# A minibinder for a winged helix-turn-helix protein

The target is the winged helix-turn-helix domain-containing protein from Kaustia mangrovi.

Target sequence: MTGGTDTAATLLDEVEILRERVRQLEQALYGSASRMEEYQHRLGLTVMQSRLLGALMAREVMGKEALMIALYGDRKQDWPDDKTIDIHAFNLRRKLAVHGVEIRTVRGIGYVLDDAAKDRVRRIVGAEAA

Starting binder sequence: SNLDEALAGLPEEDREEFINLMREYFEKNGYSSSEEKIEAVKKLYKQLGEDDPELYKIALELAKEL

The predicted pose of the binder on its target:
């Protein structure tokens, strides 16, 4: 902290630092916009399903609270019912099964794509050939 | 029954799982009347942002039967 005695200037510096941290975390959670478009196109997913897949791709294990944040933001008063994540995962699992991609449930924690499942997704969306 | 007909559109291996998910959803939230459950399903499917009319129809029939 180098802000001297000017509290308003110091707070503005802290806001910018926090905004950059949020931006970096959002990129890690969601991936690139073009990747989201490839999920929709190549895997036949909705926007929300592509966000869920992107979140699962970004981490080894995704807890239900982290997935809720990824889909609906961090204001908990705006969140849908707790079970909405489980129903999202059910729907996404059905669509991904057509492509041989398995979402595994970790009871009491959340959902996971193992490395083999992630590799299969990458091959489908990264295989730009006809 | 109407529920049995609606479930026929869902692969057999998925039926028990989906029924359990919807039962738990209704029970956790304390919905007791069919009217409450039907409105909850409508809200849920808006929040999912999904276009799966087959699952929506099944969820509505479960709201009437559970």
């Amino acid at each position: 902290m180098t802000g001297g005695t000017d509290t308003a200037a110091t707070l503005l510096d802290e806001v910018e630092i926090l905004r950059e941290r949020v931006r970096q975390l959002e990129q890690a959670l969601y991936g690139s916009a073009s990747r989201m478009e490839e999920y929709q196109h190549r895997l036949g997913l909705t926007v929300m399903q592509s966000r869920l897949l992107g979140a699962l791709m970004a981490r080894e294990v995704m807890g239900k609270e982290a997935l809720m944040i990824a889909l609906y933001g961090d204001r908990k008063q705006d969140w849908p019912d707790d079970k909405t994540i489980d129903i999202h995962a059910f729907n996404l699992r059905r669509k991904l099964a057509v492509h041989g991609v398995e979402i595994r449930t970790v009871r009491g924690i959340g959902y996971v794509l193992d490395d083999a499942a992630k590799d299969r997704v990458r091959r489908i969306v990264g295989a730009e050939a006809a | 029954s109407n529920l049995d007909e609606a479930l026929a559109g869902l692969p057999e291996e998925d039926r028990e799982e989906f029924i359990n998910l919807m039962r738990e959803y209704f029970e956790k939230n304390g919905y007791s009347s069919s009217e409450e459950k039907i409105e909850a399903v409508k809200k849920l499917y808006k929040q999912l942002g999904e276009d799966d009319p087959e699952l929506y129809k099944i969820a509505l029939e479960l709201a009437k039967e559970l």

All structures and effects on binding described here are inferred by computation, and none has been measured.

## The target's F90 face and the edge around P80

The first candidate, F18->R, is predicted to impair binding severely. F18, in the binder's second helix, rests against the target's F90, and with arginine there the model finds no reliable arrangement of the complex. The likely trouble is that a charged group replaces an aromatic ring on a nonpolar surface. The starting design is kept.

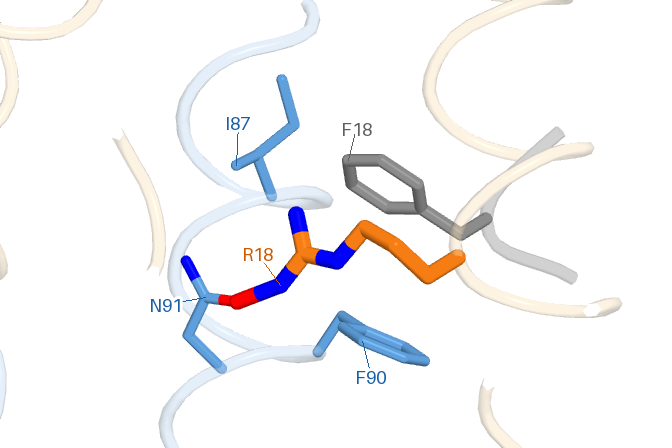
F18->R beside target I87, F90 and N91, with the old side chain gray, the new one orange and the target's residues blue. Throughout, dashed lines are the polar contacts of just the one model drawn; the text counts only contacts that most of the models share.

Q47->K, in binder helix 3, leaves predicted binding about the same and is not adopted. Like glutamine, lysine lies against target P80 and makes a backbone hydrogen bond to target Y72. Neither contact seems to need the amide at the tip of the side chain.

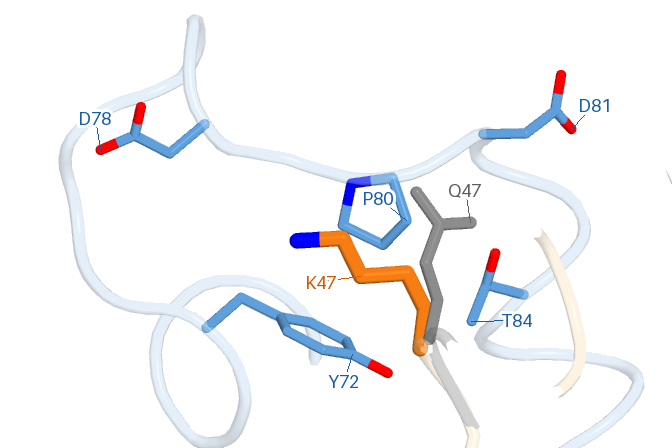
Q47->K with target Y72, D78, P80, D81 and T84.

With K28->N, in helix 2, the binder is more likely to bind, by the model. The lysine forms a salt bridge with target D82, whereas asparagine only grazes target K83. Elsewhere, binder L21 gains a contact with target I87, but it also does so with Q47->K, to no benefit, so the contacts do not explain the gain. This candidate becomes the best design so far.

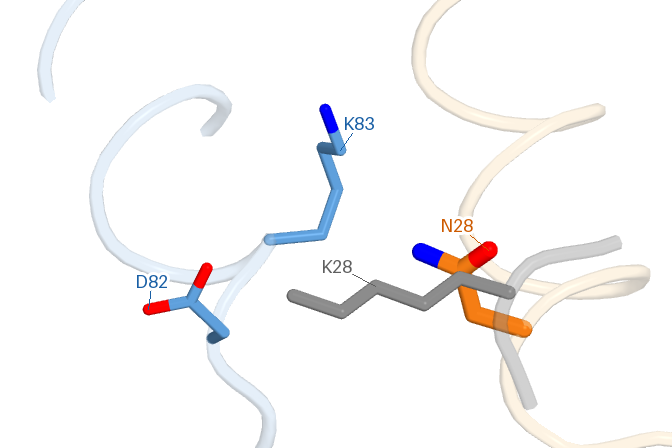
K28->N next to target D82 and K83.

## The hydrophobic middle of the interface

L10->I + F18->L + L44->F + L48->F is predicted to impair binding greatly and is set aside. Binder I10, in a loop, still touches target F90 and R94, and binder L18 still meets F90. Helix 3 changes more: position 44 shifts from target T84 and I87 to I87 and H88, while position 48 keeps H88 but loses I87. Binder Q47 also lets go of target Y72 and P80. The bulky rings may keep this helix from seating as before, although no single substitution can be blamed.

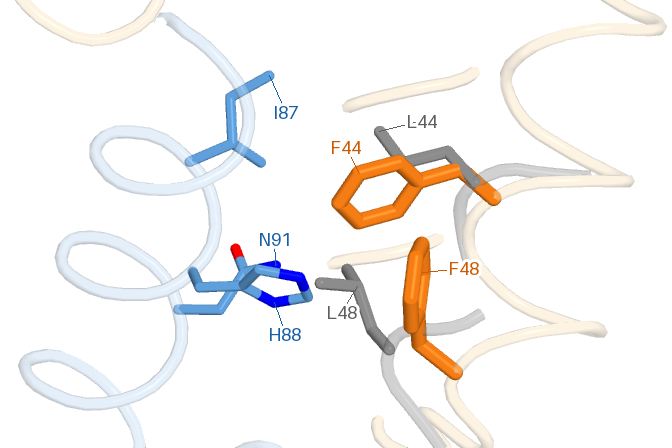
L44->F and L48->F near target I87, H88 and N91, with the old binder laid onto the new pose.

By the model, L10->K + E17->D + L44->A + L48->F is also far less likely to bind, and it is dropped. In the best design so far, binder L10 covers target F90 and R94, binder E17 pairs with target R93, and the helix 3 leucines together cover target T84, I87 and H88. The candidate has no dependable placement. Lost nonpolar surface, a shorter acid and a crowding ring could each contribute.

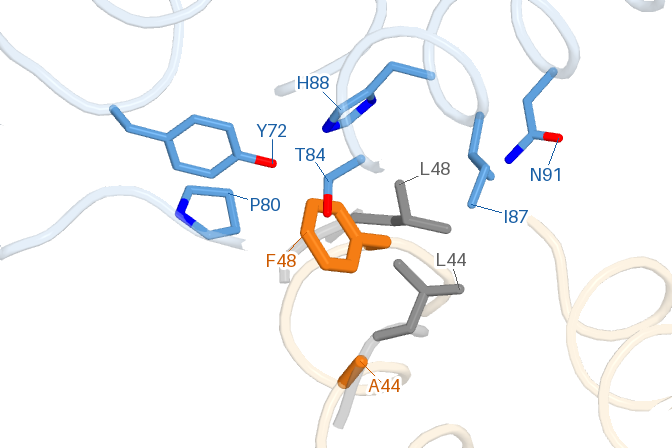
L44->A and L48->F laid onto the earlier design's pose, with target residues including T84, I87 and H88.

## Binder helix 3 and the loop after it

The loop substitution D52->T is predicted to improve binding. Aspartate forms a salt bridge with target R94, while threonine merely brushes target N91. Nearby, binder E50 gains a hydrogen bond to target T46 and a contact with target H88, although binder Q47 loses its bond to target Y72. Perhaps the loop, released from R94, presents E50 more favorably. T52 joins N28 in the best design so far.

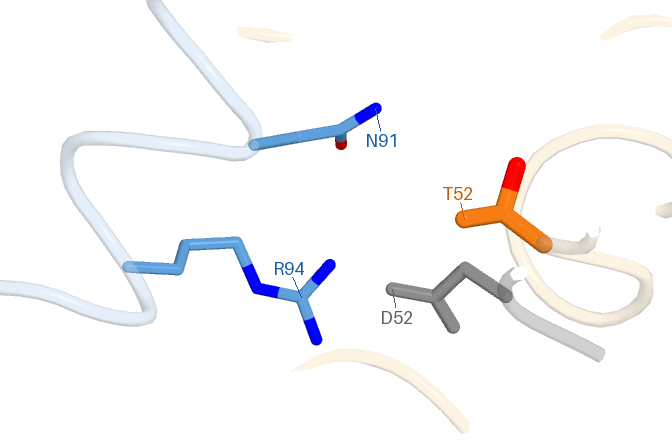
D52->T with target N91 and R94.

L48->V makes no appreciable difference to predicted binding, so leucine stays. The shorter valine still reaches target T84 and I87 but no longer H88, which suggests that the H88 contact is dispensable at this position of helix 3.

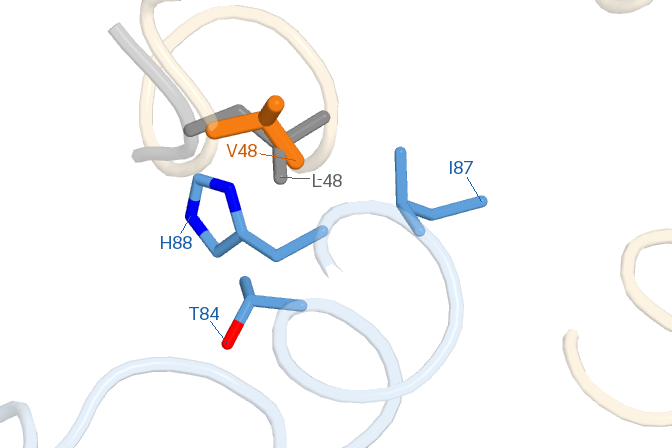
L48->V beside target T84, I87 and H88.

The candidate E17->P + Y45->R + Q47->N + E50->R is much less likely to bind, by the model, and is discarded. Beforehand, binder E17 engages target F90 and R93, binder Y45 skims target I87, binder Q47 meets target P80, and binder E50 bonds to target T46. Afterward, no convincing complex emerges. Proline may distort helix 2, and the arginines bring positive charge toward a site rich in basic residues, but these effects cannot be separated here.

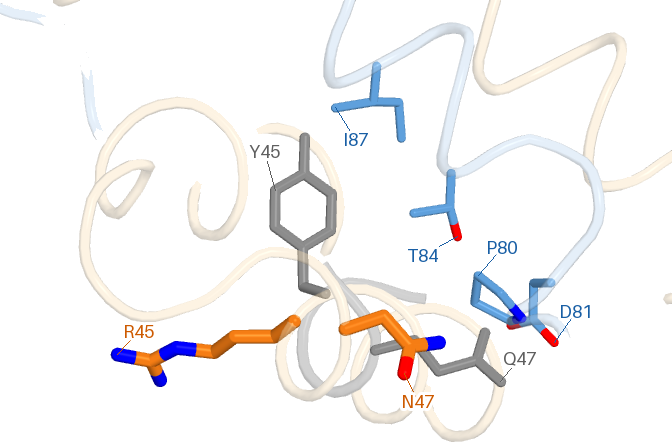
Y45->R and Q47->N with target P80, D81, T84 and I87.

S34->A is predicted to impair binding, and serine is retained. Neither residue makes a lasting contact with the target, so there is no direct explanation at the interface. Serines often stabilize the beginning of a helix, and an indirect effect through helix 3 is possible: target I87 gains contact with binder L44 and loses it with binder L21.

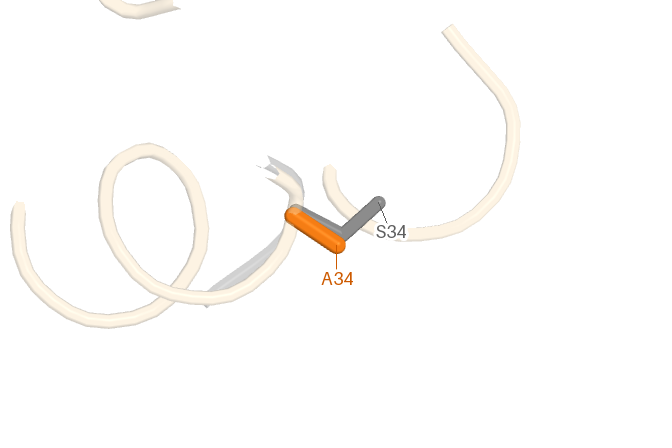
S34->A, with no target residue close enough to be drawn.

On its own, E50->R is predicted to impair binding sharply. The loop glutamate hydrogen-bonds to target T46 and lies against T46 and H88, whereas the arginine variant cannot be placed with confidence. Arginine is longer, oppositely charged and a hydrogen-bond donor, so this polar patch probably prefers an acceptor. E50 stays.

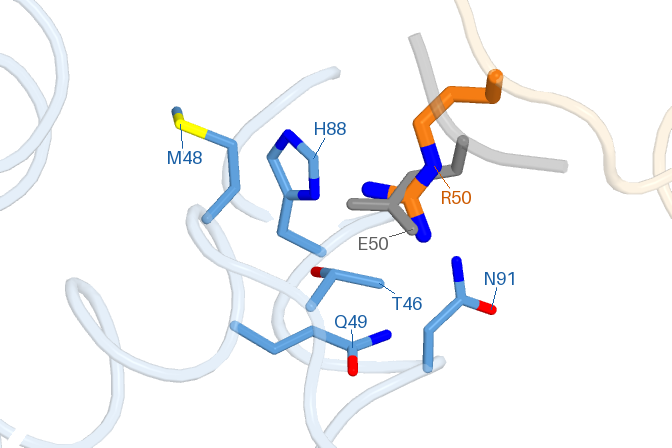
E50->R laid onto the earlier design's pose, among target T46, M48, Q49, H88 and N91.

## Binder helix 2 and the loop before it

L21->E leaves the binder far less likely to bind, by the model, and is rejected. The leucine, in helix 2, nestles among target K83, D86, I87 and F90. Glutamate makes a salt bridge and a backbone hydrogen bond with K83, but gives up that packing and sits near the like charge of D86. Binder E24 also loses its own salt bridge to target K83. The new ion pair appears to be poor compensation for a hydrophobic anchor.

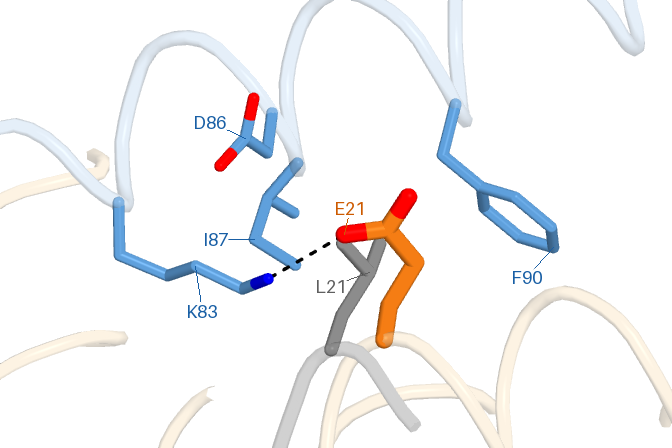
L21->E among target K83, D86, I87 and F90.

One turn earlier in the helix, E17->N is predicted to impair binding. Glutamate lies along target F90 and ends in a salt bridge with target R93. The shorter, neutral asparagine hardly reaches F90 and loses the bridge, so length and charge may both matter. The glutamate is kept.

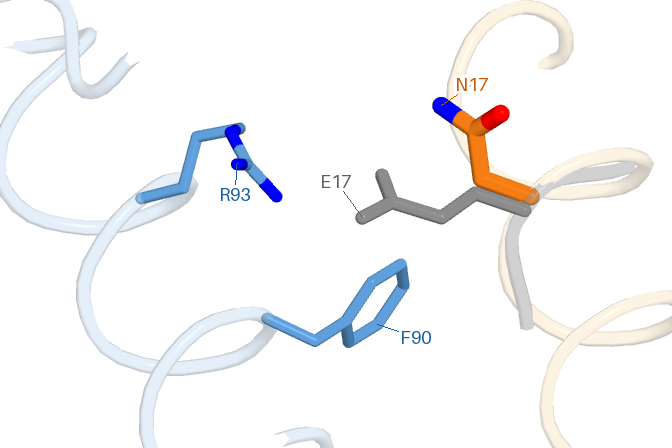
E17->N with target F90 and R93.

L21->I + N28->K + Y45->F + L48->V is predicted to improve binding. Binder I21 keeps the leucine's contacts with target K83, D86, I87 and F90. Where N28 has no lasting partner, the restored lysine forms salt bridges with target D81 and D82. Binder F45 loses the tyrosine's faint touch on target I87, and binder V48 holds target T84 and I87 without H88. Binder E50 also gains contact with target Q49 and a hydrogen bond to target N91.

The credit cannot be assigned to one substitution. L48->V alone is neutral, and removing K28 helps in an earlier background, so the value of that lysine may depend on its surroundings. All four substitutions pass into the best design so far.

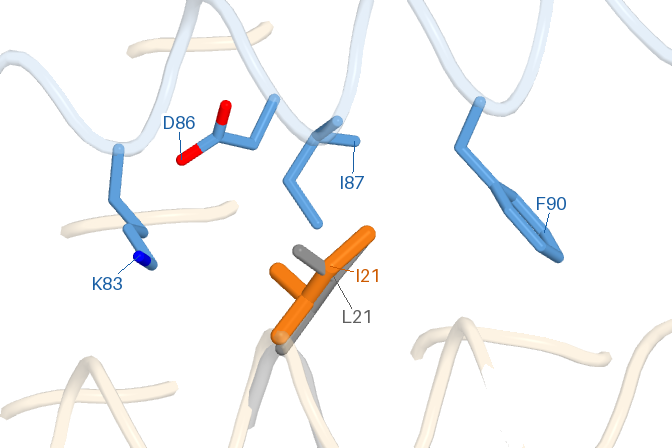
L21->I among target K83, D86, I87 and F90.

Trimmed by L10->A, the binder is less likely to bind, by the model. The loop leucine leans on target F90 and R94, and alanine holds neither. Binder D14 loses its packing and salt bridge with target R94 as well, which suggests that L10 helps organize this end of the interface. Leucine remains.

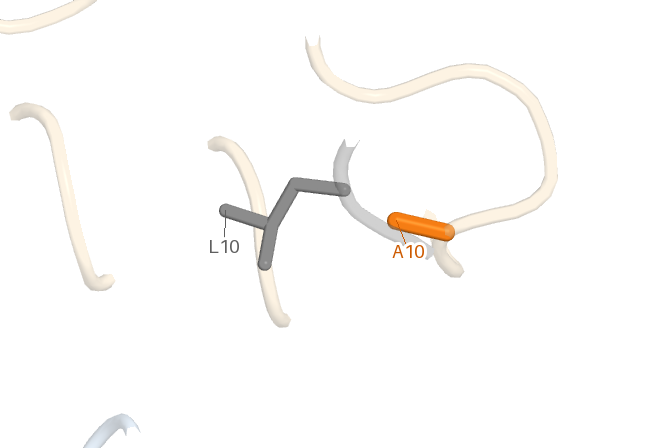
L10->A with the old binder laid onto the new pose and no target residue close enough to be drawn.

## The polar rim and the surface around target T84

Q47->F is predicted to impair binding and is not kept. In the best design so far, this helix 3 glutamine touches target P80 and hydrogen-bonds to the backbone of target D81. Phenylalanine preserves only the P80 contact, and target I87 trades binder F18 and I21 for L44 and F45. The large ring may be tilting the binder away from its helix 2 contacts.

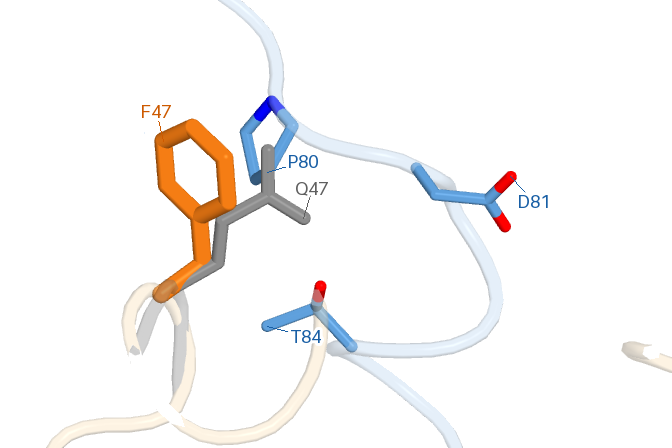
Q47->F beside target P80, D81 and T84.

With E13->K, the binder is about as likely to bind as before, by the model. Neither side chain at this helix 2 position engages the target persistently, which probably explains why the charge reversal is tolerated. It is not carried forward.

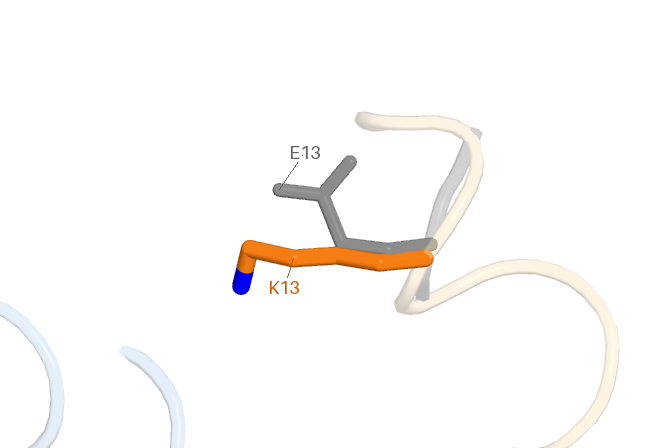
E13->K, with no target residue near enough to be shown.

E50->R, now made in the newer background, is again predicted to impair binding, though less drastically. Here the glutamate hydrogen-bonds to target T46, Q49, H88 and N91, while arginine finds no stable partner. Binder D51 picks up a contact with target T46, apparently too little to replace that network. E50 is retained.

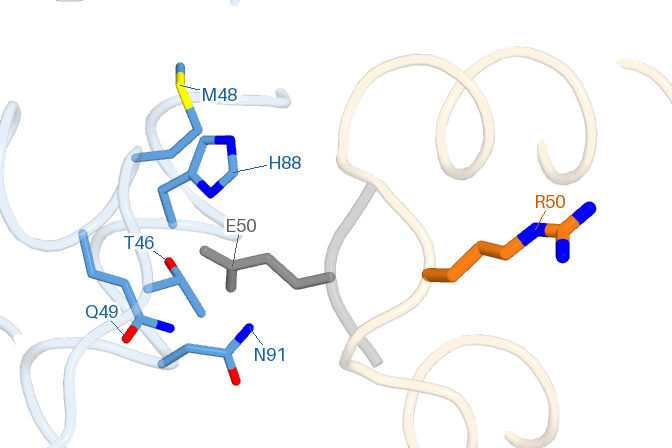
E50->R among target T46, M48, Q49, H88 and N91.

Predicted binding is essentially unchanged by Q47->D, and glutamine stays. Aspartate keeps the contact with target P80 but loses the hydrogen bond to the target's D81 backbone. That bond therefore seems expendable, and the penalty for phenylalanine more plausibly reflects its bulky, nonpolar ring.

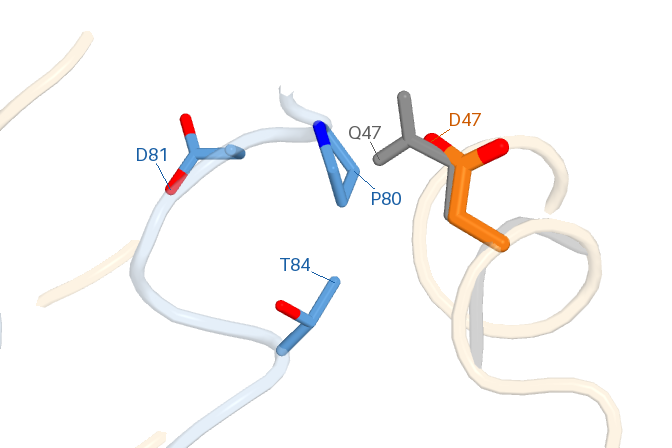
Q47->D beside target P80, D81 and T84.

V48->Q makes the binder less likely to bind, by the model, and is not adopted. Glutamine touches target T84 and I87 just as valine does, but I87 again exchanges binder F18 and I21 for L44 and F45. Since leucine and valine fare alike here, the polar amide is a more likely cause than length alone.

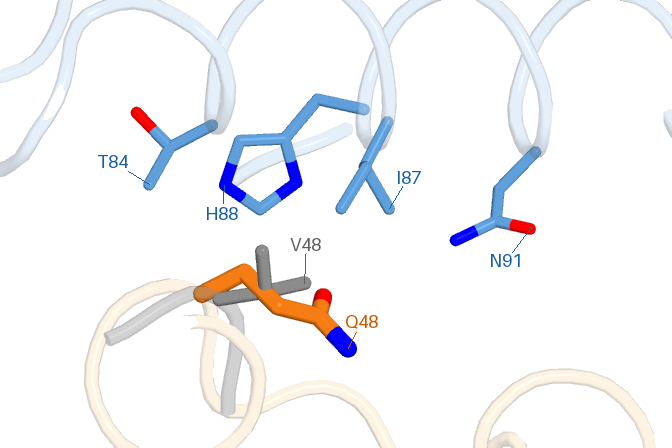
V48->Q with target T84, I87, H88 and N91.

## The whole interface

The best design overall differs from the start by L21->I + Y45->F + L48->V + D52->T, with position 28 back at lysine. By the model, it is far more likely to bind than the starting design, and its interface is predicted with confidence.

Final binder sequence: SNLDEALAGLPEEDREEFINIMREYFEKNGYSSSEEKIEAVKKLFKQVGEDTPELYKIALELAKEL

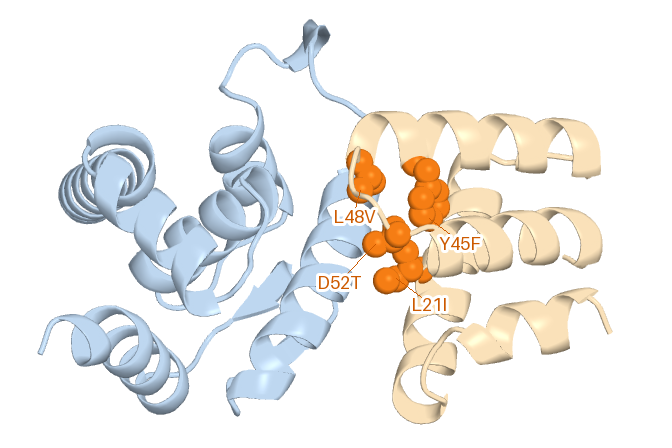
The final complex, with the target pale blue, the binder pale orange and the side chains that differ from the start as orange spheres.

The predictions favor a hydrophobic center over the target's T84, I87 and F90. On the binder, that means leucine at 10, phenylalanine at 18, leucine or isoleucine at 21, and leucine or valine at 48. Binder Y25, L44 and L55 add packing, though none is tested alone.

Around this center, they favor binder glutamates at 17, reaching target R93, and at 50, bonding to target T46, Q49, H88 and N91, with threonine preferred to aspartate at 52. The final model also pairs binder D14 and E54 with target R94, binder E24 with target K83, and binder K28 with target D81 and D82. A salt bridge is no guarantee of benefit, however, since the single substitutions at binder positions 28 and 52 each remove one and improve predicted binding.

Binder position 13 tolerates either charge, and 47 accepts glutamine, lysine or aspartate. The predictions argue against arginine at 18 or 50, an acid at 21, a polar amide at 48, shortened side chains at 10 or 17, phenylalanine at 47 and alanine at 34. Aromatic rings at 44 and 48 also look unfavorable, although that evidence comes only from combined substitutions.